The target is the antitoxin HigA from Acaryochloris.

Target sequence: MRMHDPAHPGEILQEFYMEPYGLSARDFAKRLGVSHSTVARVVSQQTAVSADMALRLEKAVGLSAETWLGMQKNRDLWLASQADTHEEIEAIDFDQLAIAG

Starting nanobody, numbered sequentially along its chain: EVQLVESGGGVVQPGGSLRLSCAASGFTLSEYPTYWYRQAAGIERELIASISPAGKTAYVKSVKGRFTISRDNSENTMYLQMNSLRAEDTGLYYCAKDQTPGGYIGRGYGGSDPYWGQGTLVTVSS

In silico complex, binder last:
């Protein structure tokens, strides 16, 4: 199992970049150039951080877009693995296939 | 030369407590944002707590209310008090220093290039 219940990027945004500095979702949205509802959905974990949002966050807070998207990837993979581990899928033996051809 | 040395890890039962220490040398701890990270096997390090030069703290929700970051400037040492430990807290714990003096809490997540310690292992098992 990967990390147990890894933080959604919206949690990191709220807990590390907004709440300690008294920045509301409205204030932060204004600085990012997006709607208040866009920030609110990310912070409440209702929506994923998009590549466009990751680039805006990189500019605004200095944490790379790749890092924002990595947090989203880890969260998405953990949630998917809790739903189904796909144990019915067998590994392809590419070496065997190459020999047979 | 900047060095960070973690200590205080060990084996503890669920519900138990540990206090981790991070002894810093080569810089003044209170002049930089500093952090605790953890890493479970097979995954990327996760920032879990930070403290700013002014003493402002932040935590991920999975540890908020259970873990407390602090520092003793006279000893140039940072601490992580971990209470109510769970199996999910098992991992290698690192302290880290931001490259840039001053600033606010949030720079430590992800892509900054901080100085790292060697890590101290925390195992929570019955």
């Amino acid at each position: 199992m990967r990390m147990h219940d890894p933080a959604h990027p919206g949690e990191i945004l709220q807990e590390f970049y907004m709440e300690p500095y008294g920045l509301s979702a409205r204030d932060f949205a204004k600085r990012l150039g997006v709607s208040h509802s866009t920030v609110a959905r990310v912070v409440s974990q209702q929506t994923a951080v998009s590549a466009d949002m990751a680039l805006r966050l990189e500019k605004a807070v200095g944490l790379s877009a790749e890092t924002w998207l990595g947090m989203q990837k880890n969260r998405d993979l953990w949630l998917a693995s809790q739903a189904d581990t796909h144990e019915e899928i067998e590994a392809i033996d590419f070496d065997q296939l190459a020999i047979a051809g | 030369e900047v060095q960070l040395v973690e200590s205080g890890g060990g084996v503890v039962q669920p519900g138990g407590s540990l206090r981790l220490s991070c002894a810093a040398s080569g810089f003044t701890l209170s002049e930089y944002p500093t952090y605790w990270y953890r890493q479970a096997a097979g995954i990327e390090r996760e920032l879990i707590a930070s403290i700013s030069p002014a003493g402002k703290t932040a935590y991920v929700k999975s540890v908020k209310g259970r873990f407390t970051i602090s520092r003793d400037n006279s000893e140039n040492t940072m601490y992580l008090q971990m209470n109510s430990l769970r199996a999910e807290d098992t991992g290698l714990y690192y302290c880290a220093k931001d490259q840039t003096p001053g600033g606010y809490i949030g720079r430590g997540y992800g892509g900054s290039d901080p100085y790292w310690g060697q890590g101290t292992l925390v195992t929570v098992s019955s």

All structures and changes in binding are computed predictions, and none has been checked by experiment.

## Step 1: P33L and T100R

With P33L in CDR1 and T100R in CDR3, the binder is predicted to bind far more tightly than the starting design. Neither original residue has a steady contact. R100 rests against target V61 and hydrogen-bonds to its backbone, a role suited to a long side chain rich in donors, while L33 only grazes target Y17 and Y21.

The pose also shifts. Binder Y35 gains a hydrogen bond to target Y17, and binder L47 and S50 settle against target I12 and F16, respectively. Binder K56 and I105 each lose a contact with target P20, and binder G106 loses its backbone hydrogen bond to target Y17. The gain cannot be assigned to either substitution alone. Both are carried forward in the best design so far, the incumbent.

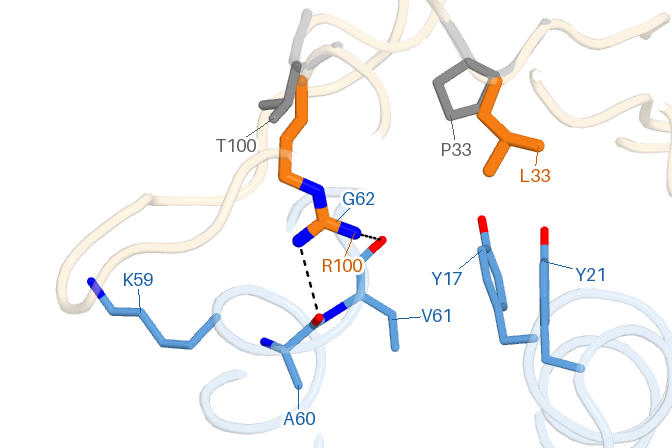
P33L and T100R near target Y17, Y21 and V61, with the old binder laid onto the new pose, old side chains gray, new ones orange and target residues blue. Here and below, any dashes link polar atoms that lie close in one sampled model; the text goes by what most predictions agree on, which may be fewer bonds.

## Step 2: G108Q and G111L

Predicted affinity falls with G108Q and G111L in CDR3, and the incumbent stays. Binder G111 forms a backbone-to-backbone hydrogen bond with target E58, and G108 brushes target K59, but neither replacement holds a contact. Other losses include the bond from binder D113 to the target S64 backbone, and binder R107 comes near the like charge of target K59. The loop may need glycine's flexibility to lie against this helix.

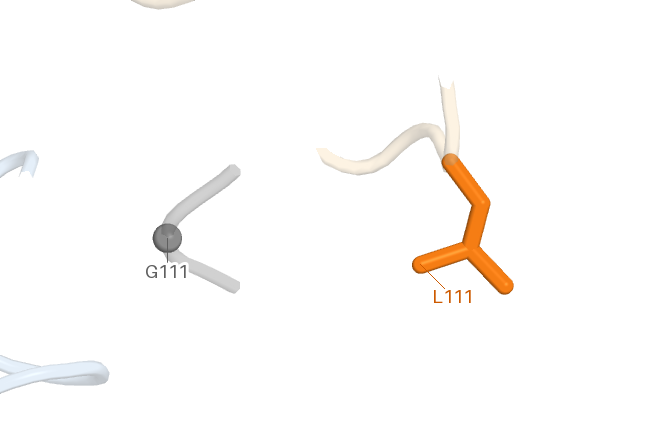
G111L, with the old binder laid onto the new pose and no target residue close enough to draw.

## Step 3: S50Y and A58F

The CDR2 pair S50Y and A58F is predicted to be severely damaging and is dropped. In the incumbent, both small side chains lie against target F16. The variant cannot be placed reliably on the target, so its contacts are unknown. A plausible inference is that there is too little room here for two added aromatic rings.

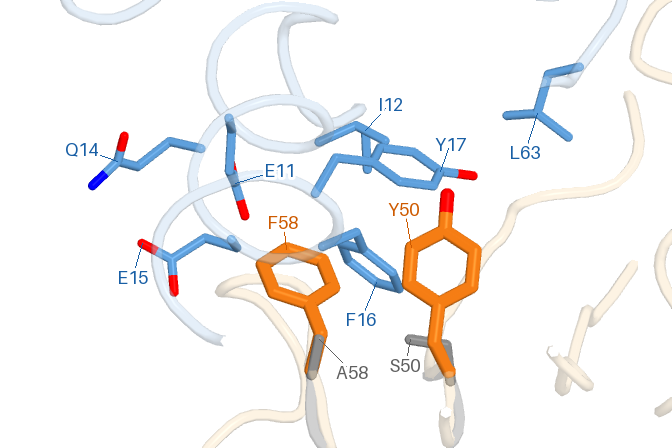
S50Y and A58F laid onto the earlier design's pose, near target I12, E15, F16 and Y17.

## Step 4: L33Y

L33Y alone is expected to reduce affinity, so leucine is retained. Leucine lightly touches target Y17 and Y21, whereas tyrosine grazes only Y21. Binder K56 gains contacts with target P20 and Y21, but binder Y35 loses its hydrogen bond to target Y17 and binder S52 leaves target Y21. The larger ring seems to unsettle its neighbors while adding little itself.

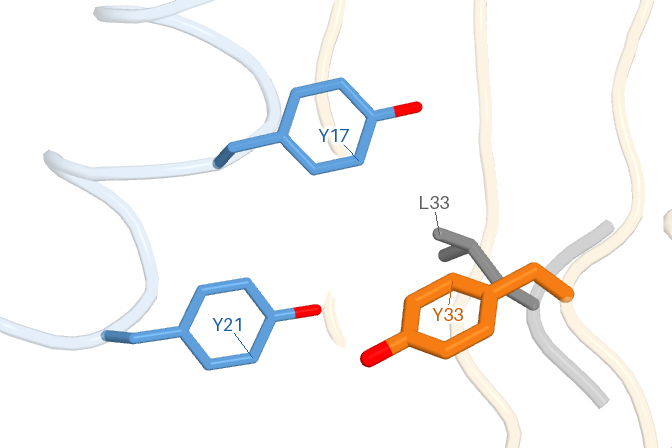
L33Y beside target Y17 and Y21.

## Step 5: P53V and Y109D

Together, P53V in CDR2 and Y109D in CDR3 are predicted to be tolerated, with no clear gain, and the incumbent stands. Binder position 53 has no steady contact before or after. The change at 109 gives up only a glancing touch on target K59, and binder P114 loses its packing against target L63. Both substituted positions appear peripheral in this pose.

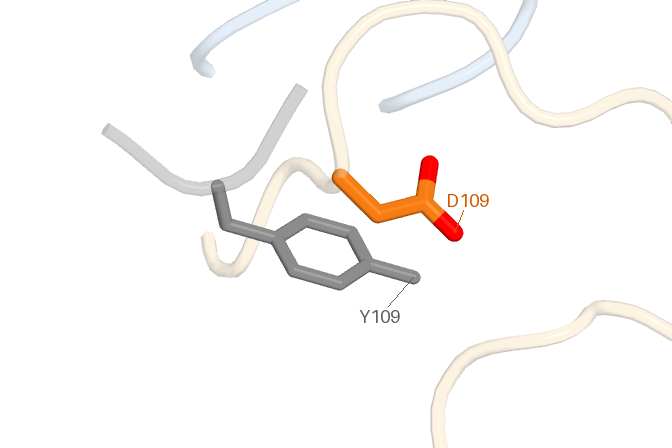
Y109D, with no target residue near enough to be shown.

## Step 6: S52T and A58N

Computed binding goes down sharply with S52T and A58N in CDR2, and the pair is not kept. Binder S52 lies against target Y21, a contact T52 lacks in this variant. Binder position 58 trades target F16 for E15. A polar amide may suit the phenylalanine ring less well than alanine's methyl group does, although this step does not separate the two substitutions.

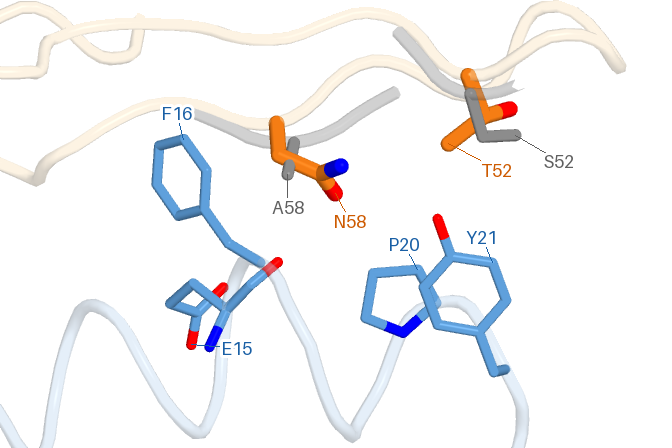
S52T and A58N with target E15, F16, P20 and Y21.

## Step 7: S50G and R100N

The variant carrying S50G and R100N is predicted to bind more weakly than the incumbent, which remains. Both substitutions shorten a side chain that meets the target. G50 keeps only a marginal contact with target F16, and N100 scarcely reaches target V61, losing the hydrogen bond to its backbone. Binder D113 also loses its bond to the target S64 backbone. Insufficient reach at either site could account for the decline.

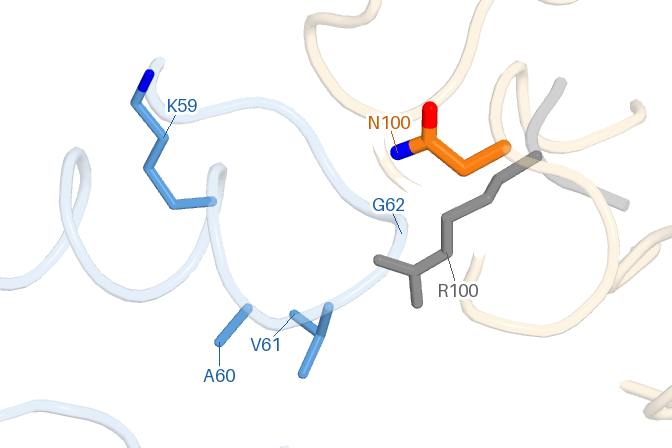
R100N beside target K59, A60, V61 and G62.

## Step 8: R100Y and P114W

R100Y and P114W, both in CDR3, are predicted to be damaging and are set aside. W114 lies against target L63 as the proline does, but Y100 keeps none of arginine's hold on target V61. Binder Y35, S52 and D113 lose contacts too. Bulk alone appears unable to replace arginine's flexible reach and hydrogen bonding.

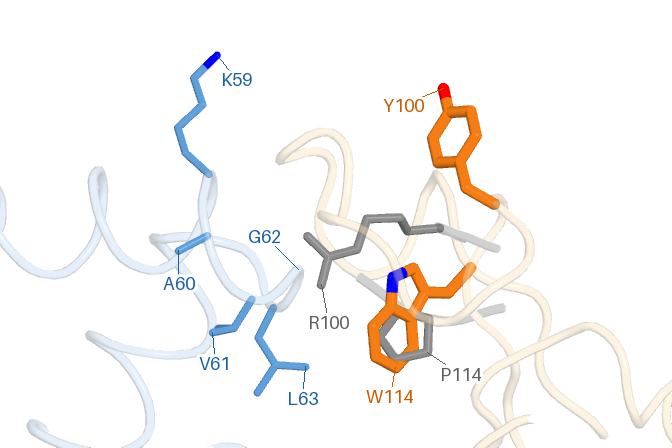
R100Y and P114W along target residues K59 to L63.

## Step 9: T57P and A58P

Introducing T57P and A58P into CDR2 lowers predicted affinity, leaving the incumbent in place. P58 still meets target F16 and adds E15, while P57 loses threonine's faint contact with target P20. Binder S52 parts from target Y21, and binder P114 from target L63. Consecutive prolines restrict the backbone and remove its amide hydrogens, which may distort this stretch.

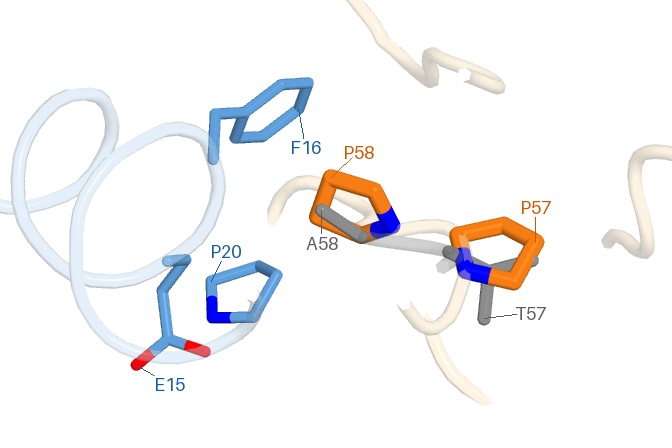
T57P and A58P near target E15, F16 and P20.

## Step 10: R100E and D113T

R100E with D113T is expected to reduce affinity, and neither is adopted. Binder D113 hydrogen-bonds to the backbone and side chain of target S64 and to target T67, a good setting for a carboxylate near the start of a helix. T113 holds none of these, and E100 loses target V61, probably because glutamate cannot donate a hydrogen bond to a backbone carbonyl. Binder Y35, L47 and S52 also lose contacts.

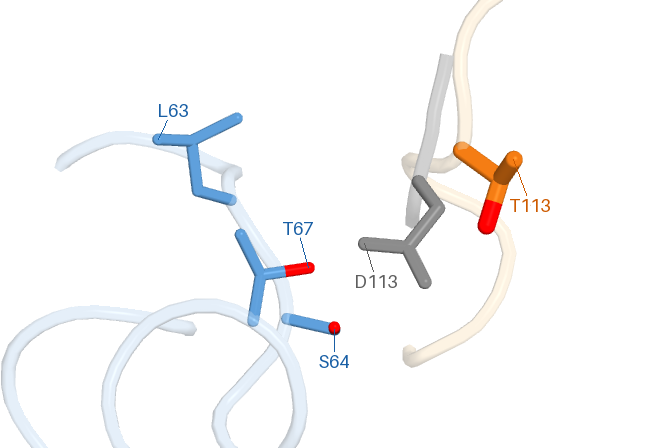
D113T with target L63, S64 and T67.

## Step 11: A58R and S112R

Predicted affinity falls steeply with A58R and S112R, so the incumbent is unchanged. R112, like the serine, only skims target L63 and S64. R58 extends beyond target F16 to E15 and P20, while binder S52 loses target Y21. Touching more of the target evidently does not ensure a benefit, and arginine may crowd a site that fits alanine, though the added charge at 112 could contribute.

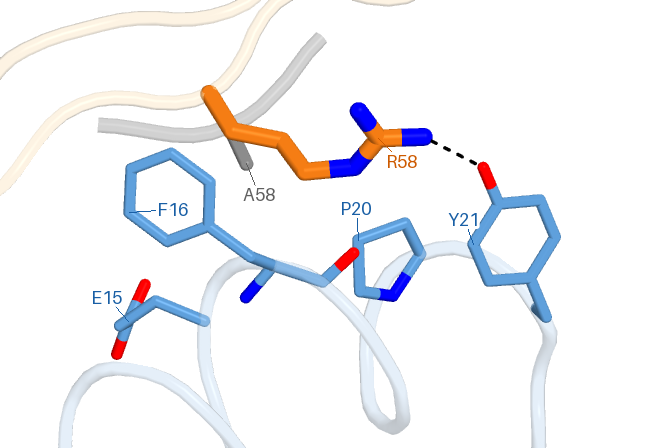
A58R among target E15, F16, P20 and Y21.

## Step 12: P53V and Y59S

The CDR2 pair P53V and Y59S is predicted to be advantageous, and this variant becomes the incumbent. Binder position 53 still has no steady contact, and S59 grazes target E15 and F16 as the tyrosine does. The only new contact is in CDR3, where binder D113 packs against target S64. The contacts do not readily explain the gain.

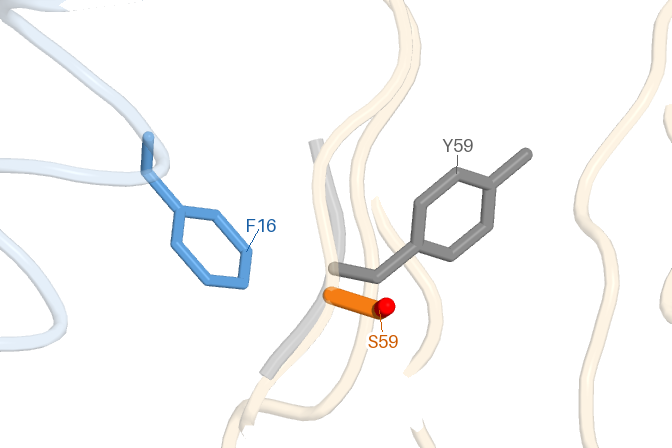
Y59S beside target F16.

## Step 13: G111L and D113G

With G111L and D113G, computed binding goes down, and the pair is discarded. L111 lacks glycine's backbone hydrogen bond to target E58, as in step 2. G113 has no carboxylate to offer target S64 and T67, and those contacts vanish. Either loss could loosen this part of CDR3.

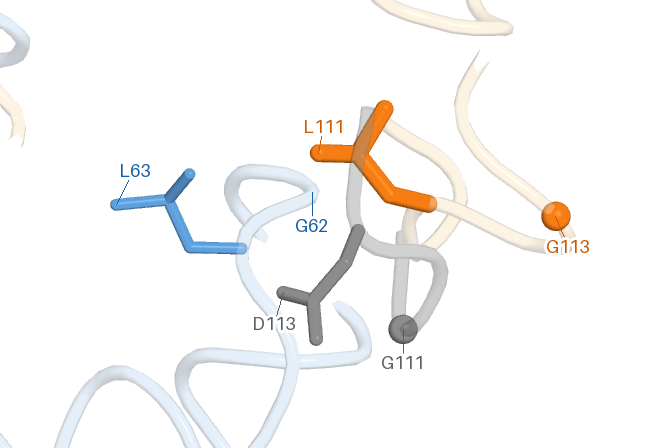
G111L and D113G near target G62 and L63, with the old binder laid onto the new pose.

## Step 14: S52T

Predicted affinity rises with S52T alone, which joins the incumbent. Both serine and threonine lie against target Y21, so the added methyl group may simply improve an existing fit with the ring. This points to A58N as the likelier cause of the fall in step 6, although the background now differs at binder positions 53 and 59.

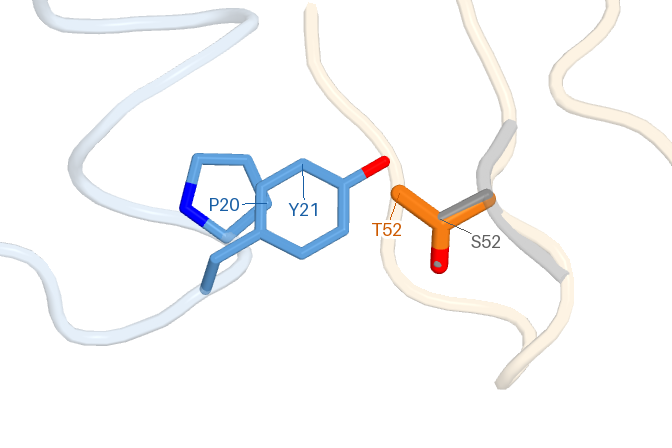
S52T next to target P20 and Y21.

## Step 15: S112Y

S112Y leaves computed binding about level and is not carried forward. In the incumbent, binder S112 forms a backbone-to-backbone hydrogen bond with target G62. Y112 only brushes target G62, L63 and S64, but binder P114 gains packing against target L63. The loss and the gain may offset each other.

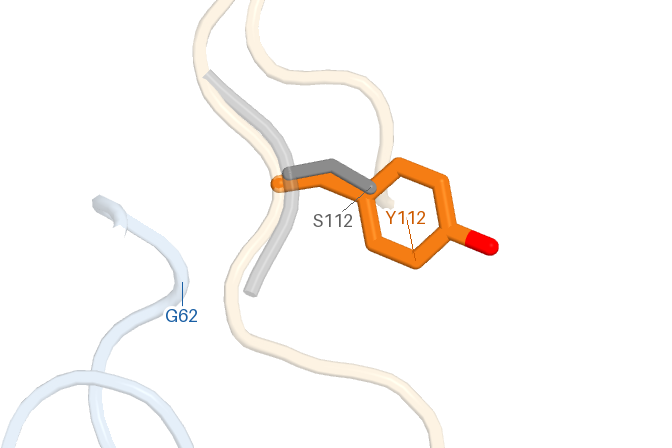
S112Y beside target G62.

## Step 16: Y35R and R100E

Combining Y35R and R100E is expected to reduce affinity greatly, and the incumbent holds. R35 preserves a hydrogen bond to target Y17, but E100 again loses the target V61 backbone. Binder L47 leaves target I12, and binder D113 loses its bonds to target S64. Beyond the loss at 100, a charge at 35 may be a poor substitute for an aromatic ring beside this largely nonpolar surface.

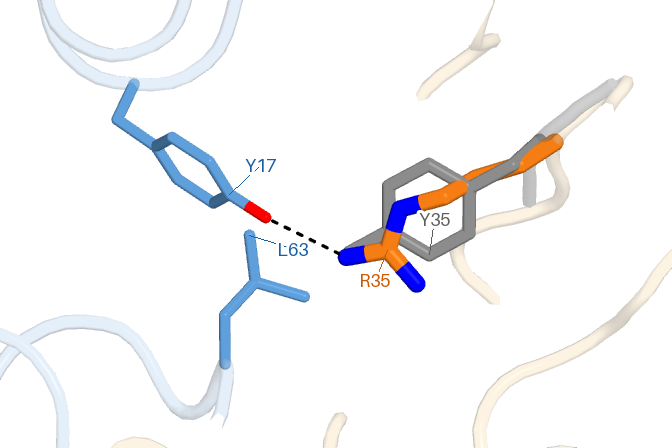
Y35R with target Y17 and L63.

## Step 17: Y35V and D113N

The variant with Y35V and D113N is predicted to bind more weakly and is not retained. V35 has neither the length nor the hydroxyl of tyrosine, and the bond to target Y17 disappears. N113 loses target S64 and T67 despite resembling aspartate in shape, which suggests that the charge matters. Binder L47 also parts from target I12, and binder R100 loses its bond to target V61.

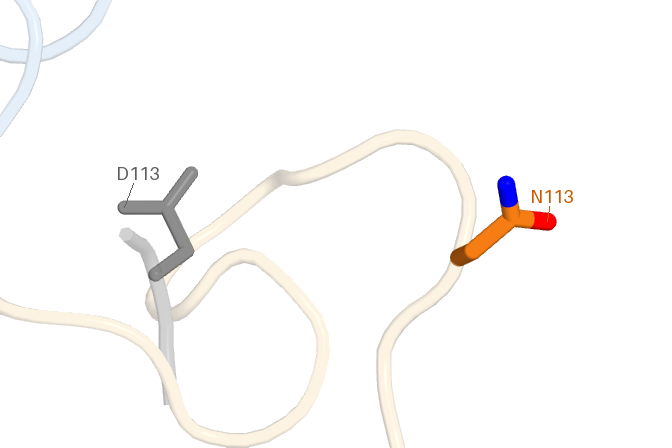
D113N, with the old binder laid onto the new pose and no target residue within drawing range.

## The best design and what the predictions favor

The best design is the step 14 variant, carrying P33L, S52T, P53V, Y59S and T100R. It is predicted to bind far more tightly than the starting design, and its interface is modelled with confidence.

Final sequence: EVQLVESGGGVVQPGGSLRLSCAASGFTLSEYLTYWYRQAAGIERELIASITVAGKTASVKSVKGRFTISRDNSENTMYLQMNSLRAEDTGLYYCAKDQRPGGYIGRGYGGSDPYWGQGTLVTVSS

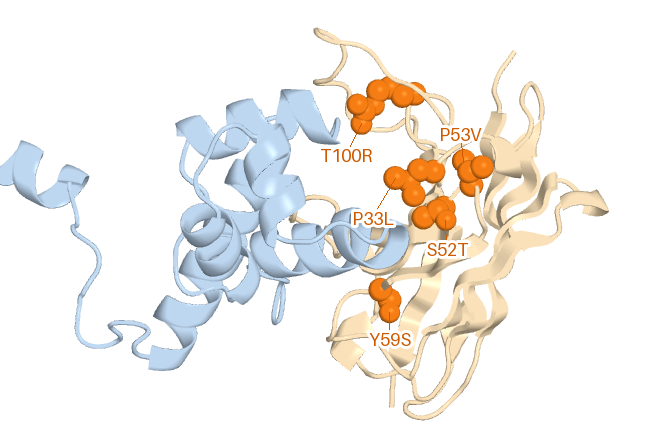
The whole final complex, with the target pale blue, the binder pale orange and side chains that differ from the start as orange spheres.

At the target's aromatic patch of F16, Y17 and Y21, the predictions favor mostly compact binder side chains: serine at 50 and alanine at 58 against F16, threonine at 52 against Y21, and leucine over tyrosine at 33. Binder Y35 supplies the hydrogen bond to target Y17.

Along target E58 to T67, they favor hydrogen bonds from CDR3: a long donor, arginine, at 100 for the target V61 backbone, glycine at 111 for backbone pairing with target E58 and G62, and aspartate at 113 for target S64 and T67. The framework adds modelled contacts that no step tests, including binder I43 on the target's N-terminus, binder L47 and V60 on target F16, and salt bridges from binder E44 and K64 to target K73 and E15, respectively.

Binder positions 53, 59, 109 and 112 appear more permissive. The predictions argue against enlarging 50 or 58, placing prolines at 57 and 58, and replacing Y35, R100, G111 or D113, although each of these cautions rests on paired substitutions.